How does a binder grip a mostly helical surface where greasy side chains lie among charged ones? It has to cover the hydrocarbon while leaving the charges with either partners or water. That is the problem posed by this site on a DUF4180 domain-containing protein from Flammeovirga.

The target sequence: MDYEIINNDDHILLTIKGEPDILVLNKALQESLSLVQTLSTPILFINGHQLNKNFKVFEKHHLISQLDEIGFSKDTNFFIMSDMSKEEKTLVETFGSNRSWKIKVFKYLDQVETIIKRTKTPVI

The starting binder, a nanobody: EVQLVESGGGLVQAGGSLRLSCVASGITIRTRIMAWYRQPPGNERDWVATIFKSVIEYADSVKGRFTVSRDNAKNTLYLQMNSLEPEDTATYYCWDDPYNIWGQGTLVTVSS

The two are predicted to dock like this:
């Protein structure tokens, strides 16, 4: 599995490519953390559309259970872009919410700017 | 207050079948992420299967031989194990996200 990390002033974009590899993804998340920590609103997009196949459910569960050990704060907004089914999206988001993580799954990359605006909108 | 109680284990010949049950109390299994795990003698715990609504995933070693199902009226999770092999010998546990609760487990022994 290969990956690319792009720092876009108000969010970090992690793109993952090829065959799923949980060890490489863990390393990519650790590298992304150092950049996310420089943002006033911590936002990480994970683009999975270039994967040849999806990670297994138990791999996703294991990784979400380790976000604390990696060093992410609970304030972090995780936005996952993937072709998951509706029930798989709900499953991943439930893994997150059961552990107080802000995880949302989206199908299309063209929603990024709208999502960022909604996430950064102040109450006032 | 959450309890998971596994049953249905026993001694079976290779090629045989067993059906395991996991009765839950303190939670409603219909809305939960549930899983089966197994611990072979002297080895680490291995994941077997996960169920959430219509999403079901199996470990490669059991796919096509094992089937997860549930009975919401009885609040019970099932594992149907067919074409059993000696390497399926283990203590089987059901599990609920996020409680990580272990019952006593149920021992399955598959003889050649």
């Amino acid at each position: 599995m290969d990956y690319e990390i792009i720092n876009n002033d108000d969010h970090i974009l992690l793109t993952i490519k090829g065959e799923p590899d949980i060890l490489v993804l863990n390393k990519a998340l650790q590298e992304s953390l150092s950049l996310v920590q420089t943002l006033s609103t911590p936002i990480l997009f994970i683009n999975g559309h270039q994967l040849n196949k999806n990670f297994k459910v138990f791999e996703k569960h294991h990784l979400i259970s380790q976000l604390d050990e990696i060093g992410f704060s609970k304030d972090t907004n995780f936005f996952i872009m993937s072709d998951m089914s509706k029930e798989e999206k709900t499953l991943v988001e439930t893994f997150g919410s059961n552990r107080s993580w802000k995880i949302k799954v989206f199908k299309y990359l063209d929603q990024v700017e709208t999502i960022i605006k909604r996430t950064k909108t102040p109450v006032i | 207050e959450v309890q998971l109680v596994e049953s249905g284990g026993g001694l079976v010949q290779a090629g045989g079948s067993l059906r395991l049950s996991c009765v839950a109390s303190g939670i409603t299994i219909r809305t939960r992420i549930m899983a089966w795990y197994r611990q072979p003698p002297g080895n680490e715990r291995d994941w077997v299967a996960t169920i959430f609504k219509s999403v079901i995933e199996y470990a490669d070693s059991v796919k096509g031989r094992f089937t997860v199902s549930r009975d919401n009226a009885k609040n019970t999770l099932y594992l149907q194990m067919n074409s059993l092999e000696p390497e399926d010998t283990a203590t089987y546990y059901c599990w609920d996200d996020p409680y990580n609760i272990w019952g006593q487990g149920t021992l399955v022994t598959v003889s050649s």

Every structure and binding effect described here comes from computation, not measurement. Numbering runs sequentially along each chain, with no antibody scheme. Each mutant is compared with the parent sequence, meaning the best design so far, and edits are always to the binder.

What does K53→L do in CDR2? Predicted binding is unchanged. The lysine only grazes target E87 and T90, while leucine rests against E87. Losing the positive charge seems to cost little, and the parent sequence stays.

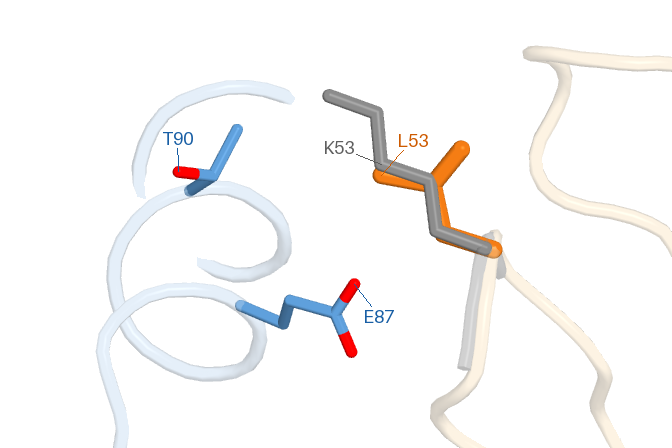
K53→L beside target E87 and T90, with the old side chain gray, the new one orange and target residues blue. Only one of the repeated predictions is pictured each time, with dashes for its possible hydrogen bonds; a bond that most other predictions lack is treated as absent in the text.

How do S54→G and E57→Y, both in CDR2, fare together? The mutant performs about the same in silico and is not kept. Glycine gives up the serine's hydrogen bonding to target E87. Tyrosine trades contact with target K56 and a hydrogen bond to the target V57 backbone for contact with L91 and a bond to the E88 backbone. Gains and losses may cancel.

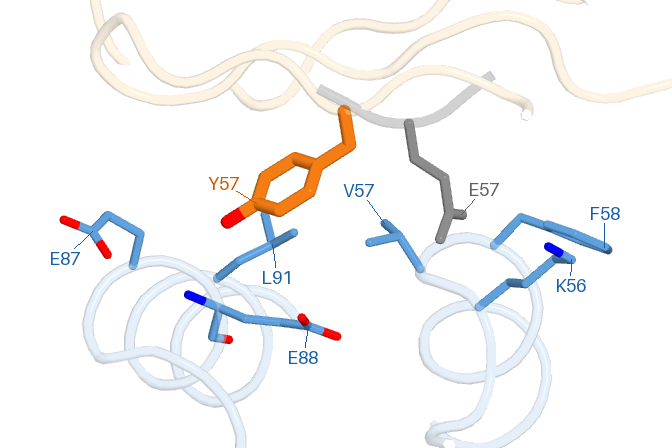
E57→Y with target K56, V57, E88 and L91.

What about S54→Y alone? This mutant is expected to be a weaker binder. The serine hydrogen-bonds to target E87, whereas the tyrosine version cannot be placed reliably. A large ring may not fit here.

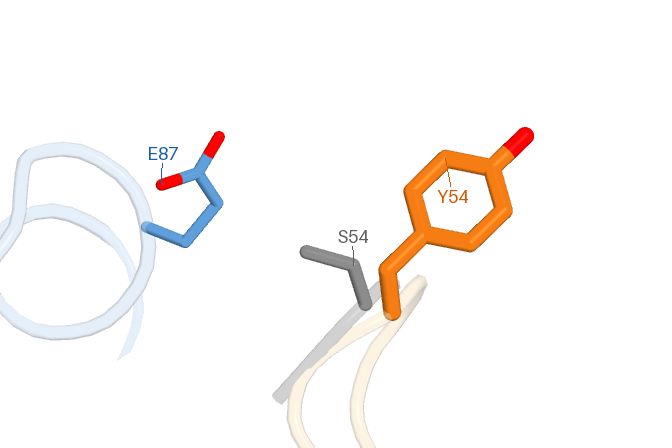
S54→Y next to target E87.

What follows from T50→G with F52→D in CDR2? Predicted binding is sharply reduced, and no dependable complex emerges. The threonine lies against target V57, and the phenylalanine against T90 and L91. Removing one side chain and charging the other probably strips away nonpolar cover, though their shares cannot be separated.

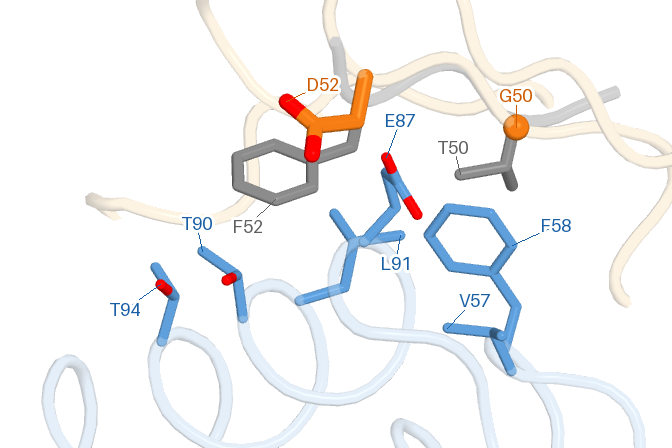
T50→G and F52→D with target V57, T90 and L91.

How does P98→R play out in CDR3? The predicted effect is strongly positive, and this becomes the parent sequence. Proline and arginine both touch target N98, and binder E57 gains a hydrogen bond to the target F58 backbone. These contacts hardly explain so large a gain; replacing rigid proline may let the loop settle differently.

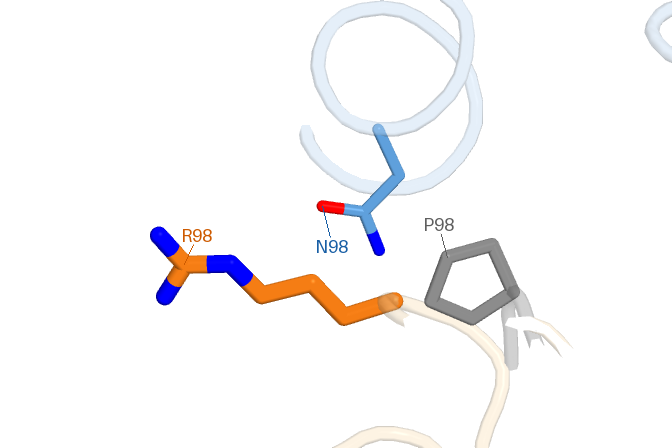
P98→R beside target N98.

What comes of pairing I33→F in CDR1 with K53→N? The mutant underperforms badly in silico. In the parent sequence, I33 nestles among target L91, T94 and F95, and K53 touches target E87; the mutant has no trustworthy placement. Crowding by the ring is plausible, but neither edit is tested alone.

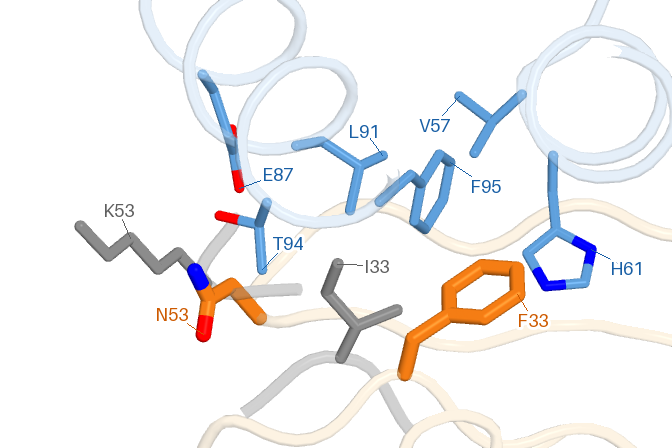
I33→F and K53→N with target E87, L91, T94 and F95.

And the conservative pair F52→Y and K53→R? Predicted binding is reduced. Tyrosine keeps the ring's contacts with target T90 and L91, while arginine meets target E87 more faintly than lysine does. The added hydroxyl may be awkward on a nonpolar patch, but the contacts do not settle the cause.

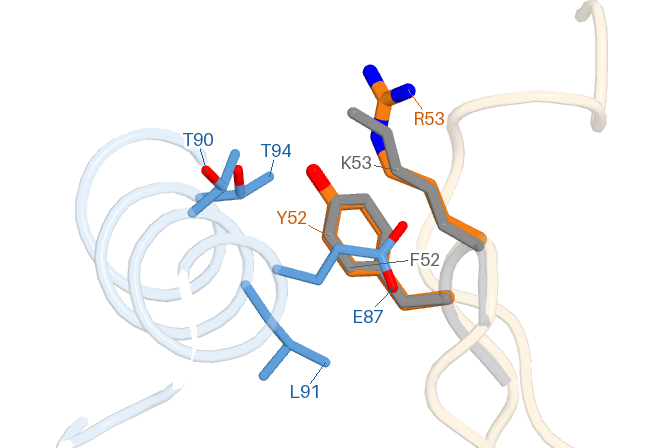
F52→Y and K53→R near target E87, T90 and L91.

What happens when K53→Y accompanies D97→V in CDR3? A much weaker binder is expected, and its position on the target is uncertain. Binder D97 lies against target F95, hydrogen-bonds to N98 and forms a salt bridge with R99. Valine's side chain can supply neither polar link, although the tyrosine replacing K53 beside target E87 may also contribute.

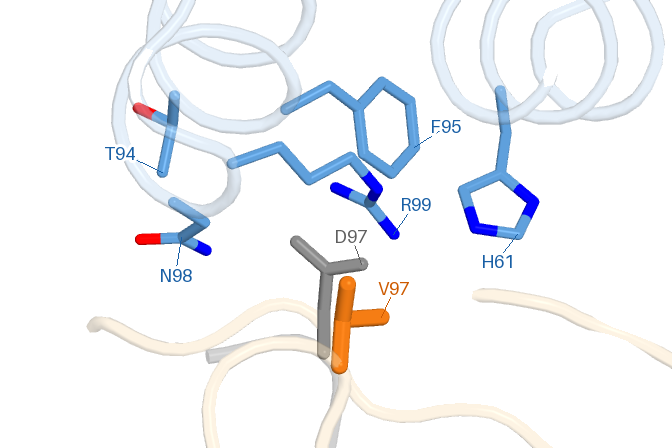
D97→V, overlaid on the earlier design's pose, with target F95, N98 and R99.

What does D97→N do by itself? The predicted effect is strongly negative, with no reliable binding arrangement. Asparagine has nearly the shape of aspartate but lacks its charge, which suggests that the salt bridge to target R99 matters greatly.

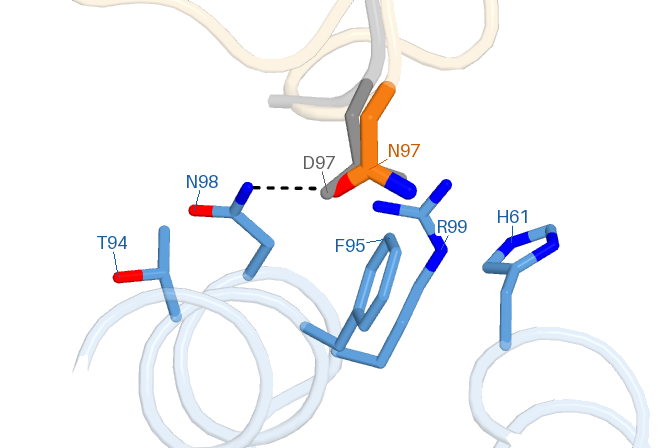
D97→N with target F95, N98 and R99.

How does D97→N behave alongside E57→D? The mutant underperforms the parent sequence in silico. Binder N97 hydrogen-bonds to target H61 and N98 and has a backbone hydrogen bond with R99, but no salt bridge. The shorter D57 forms a salt bridge with target K56 while losing the bond to the F58 backbone. That new charge pairing may soften the loss at binder position 97.

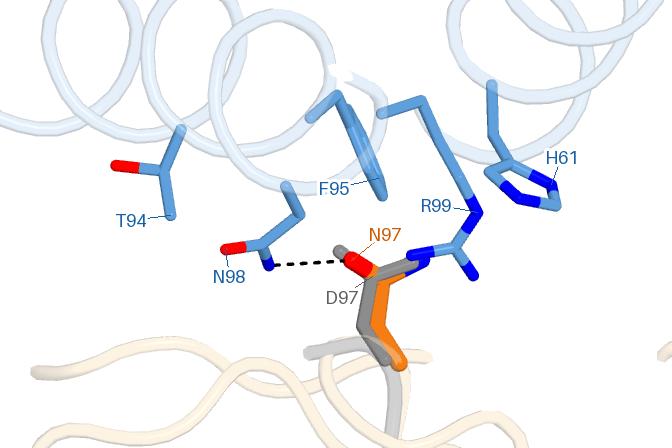
D97→N among target H61, F95, N98 and R99.

What is the result of K53→Q with V55→I in CDR2? Predicted binding is improved, and both edits enter the parent sequence. Glutamine touches target E87 as lysine does. Isoleucine keeps the valine's contacts with target E87 and E88 and also reaches L91. The extra nonpolar contact is a plausible reason, though the credit belongs to the pair.

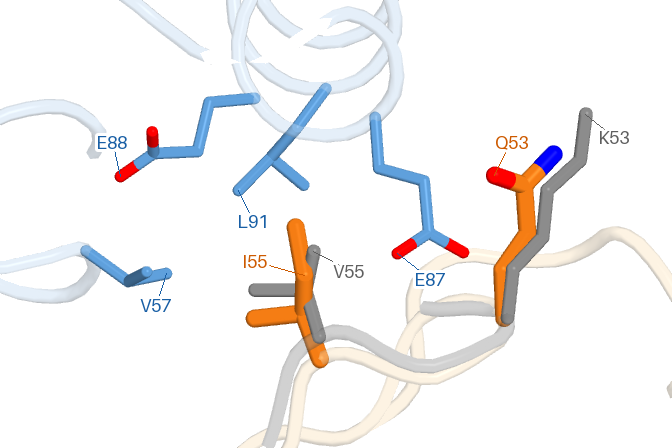
K53→Q and V55→I with target E87, E88 and L91.

Where do I33→S and R98→K lead? This mutant is expected to be a far weaker binder. Lysine still touches target N98, but serine only brushes target L91 and F95, without the isoleucine's contact with T94. Binder I55 also loses target L91. A small polar residue probably leaves this greasy patch poorly covered.

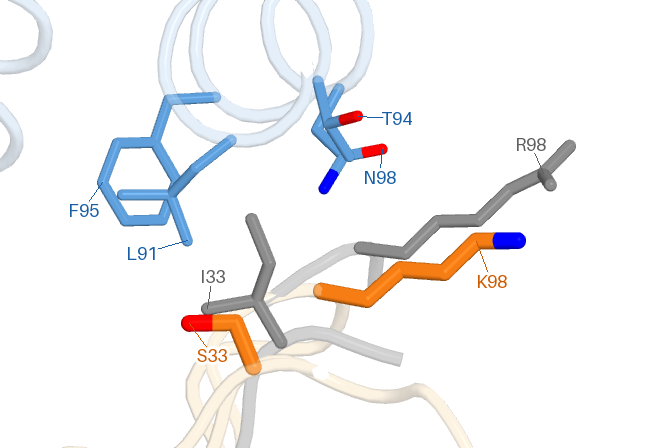
I33→S and R98→K with target L91, T94, F95 and N98.

How about S54→R with R98→Y? Predicted binding drops steeply. Arginine replaces the serine's hydrogen bonding to target E87 with a salt bridge, tyrosine keeps contact with target N98, and binder Y37 now meets target F58. The contacts do not account for the drop, and an added salt bridge evidently guarantees nothing.

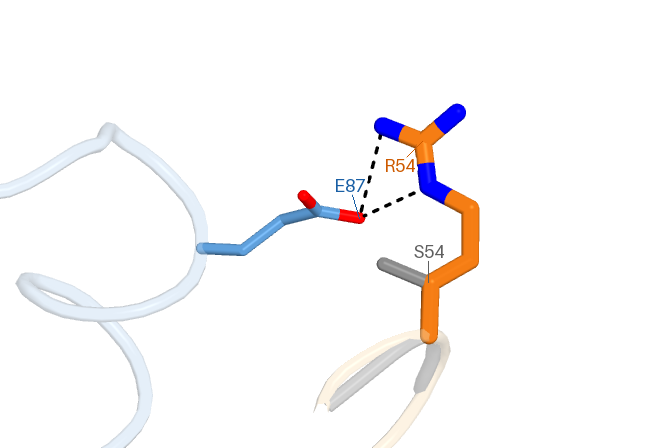
S54→R beside target E87.

What do T50→P and D97→Q do together? The mutant heavily underperforms in silico. At binder position 50, contact shifts from target V57 to F58, and proline may strain the backbone. Glutamine keeps the hydrogen bond to target N98 but cannot form the salt bridge with R99, in line with the other neutral replacements of D97.

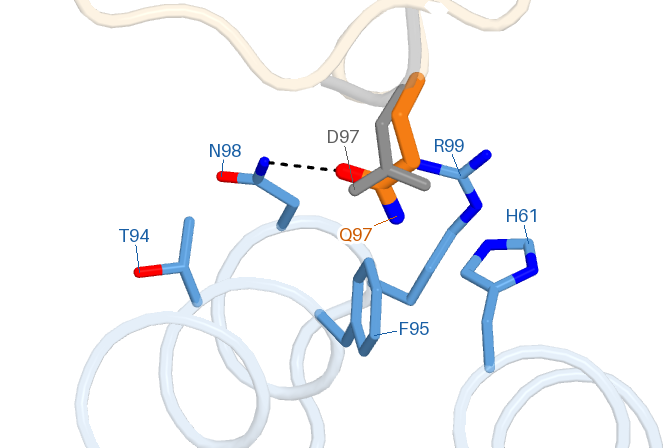
D97→Q with target H61, F95, N98 and R99.

What if the charge is reversed by E57→R? The predicted effect is negative, and large. Arginine gains a salt bridge with target E88 but loses contact with K56 and the hydrogen bonds to the V57 and F58 backbones. Binder S54 also lets go of target E87, and binder I55 of target L91. A long cation near target K56 may unsettle CDR2 as a whole.

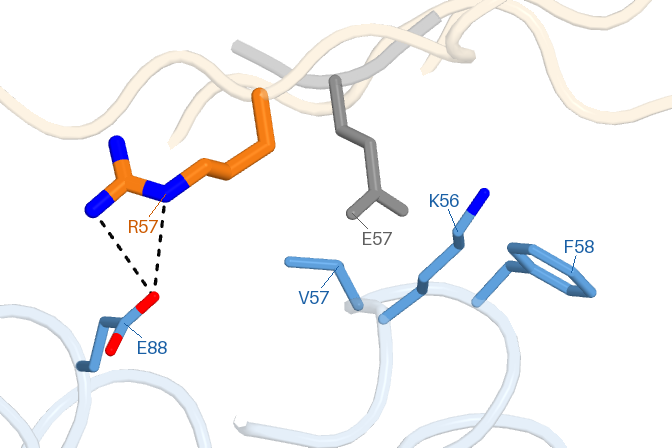
E57→R with target K56, V57, F58 and E88.

How does I55→Y fare with Y99→K in CDR3? The mutant is expected to be a stronger binder and becomes the parent sequence. Tyrosine touches target E87, E88 and L91, as isoleucine does, and neither residue at binder position 99 makes lasting contact. Binder W47 gains target V57, while binder S54 loses its hydrogen bonding to target E87 and binder E57 its bond to target F58. The broader ring may cover the helix better, but an indirect effect of the lysine is possible.

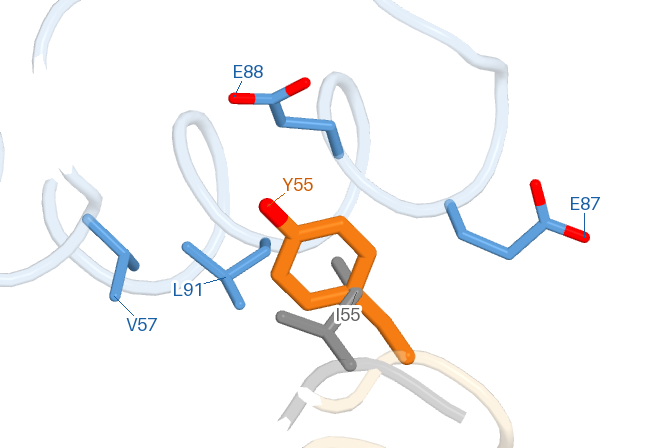
I55→Y with target V57, E87, E88 and L91.

What is the effect of I33→E with F52→Y? Predicted binding is greatly reduced, with no credible placement, so the parent sequence stays. Glutamate would put a charge where I33 meets target L91, T94 and F95, probably a costly burial. The tyrosine, also part of an earlier weaker mutant, may add to the loss.

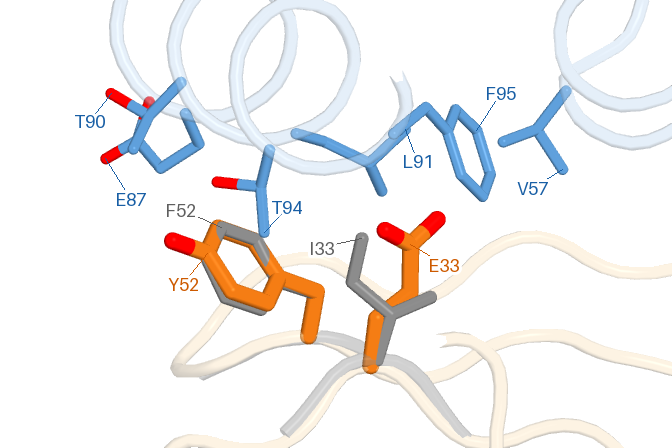
I33→E and F52→Y, overlaid on the earlier design's pose, with target T90, L91, T94 and F95.

The best design overall carries K53→Q, V55→Y (by way of isoleucine), P98→R and Y99→K. It far outperforms the starting nanobody in silico, and its interface is modelled with confidence.

Its sequence: EVQLVESGGGLVQAGGSLRLSCVASGITIRTRIMAWYRQPPGNERDWVATIFQSYIEYADSVKGRFTVSRDNAKNTLYLQMNSLEPEDTATYYCWDDRKNIWGQGTLVTVSS

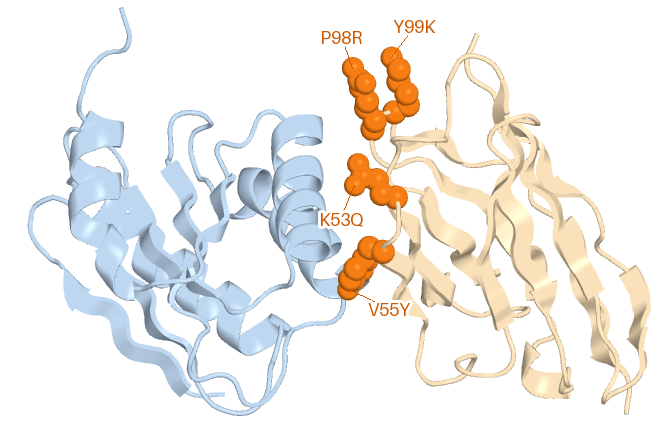
The whole final complex, with the target pale blue, the binder pale orange and side chains that differ from the start as orange spheres.

What, then, does this target want from a binder? The predictions favor nonpolar cover for target T90, L91, T94 and F95, supplied by binder I33 and F52, with a large side chain such as tyrosine at binder position 55. Binder W47 and T50 cover the target V57 and F58 patch, and binder W95 meets target H61. Among the charges, they favor binder D97 paired with target R99, and arginine over proline at binder position 98. Binder E57 and D60 sit by target K56, the latter in a salt bridge. Binder position 53 is comparatively tolerant, and the hydrogen bonding of binder S54 appears dispensable.

The predictions argue against neutralizing binder D97, putting arginine at position 57 or adding bulk at 54. Changes to binder I33, T50 and F52 also look risky, although each is tested only alongside another edit.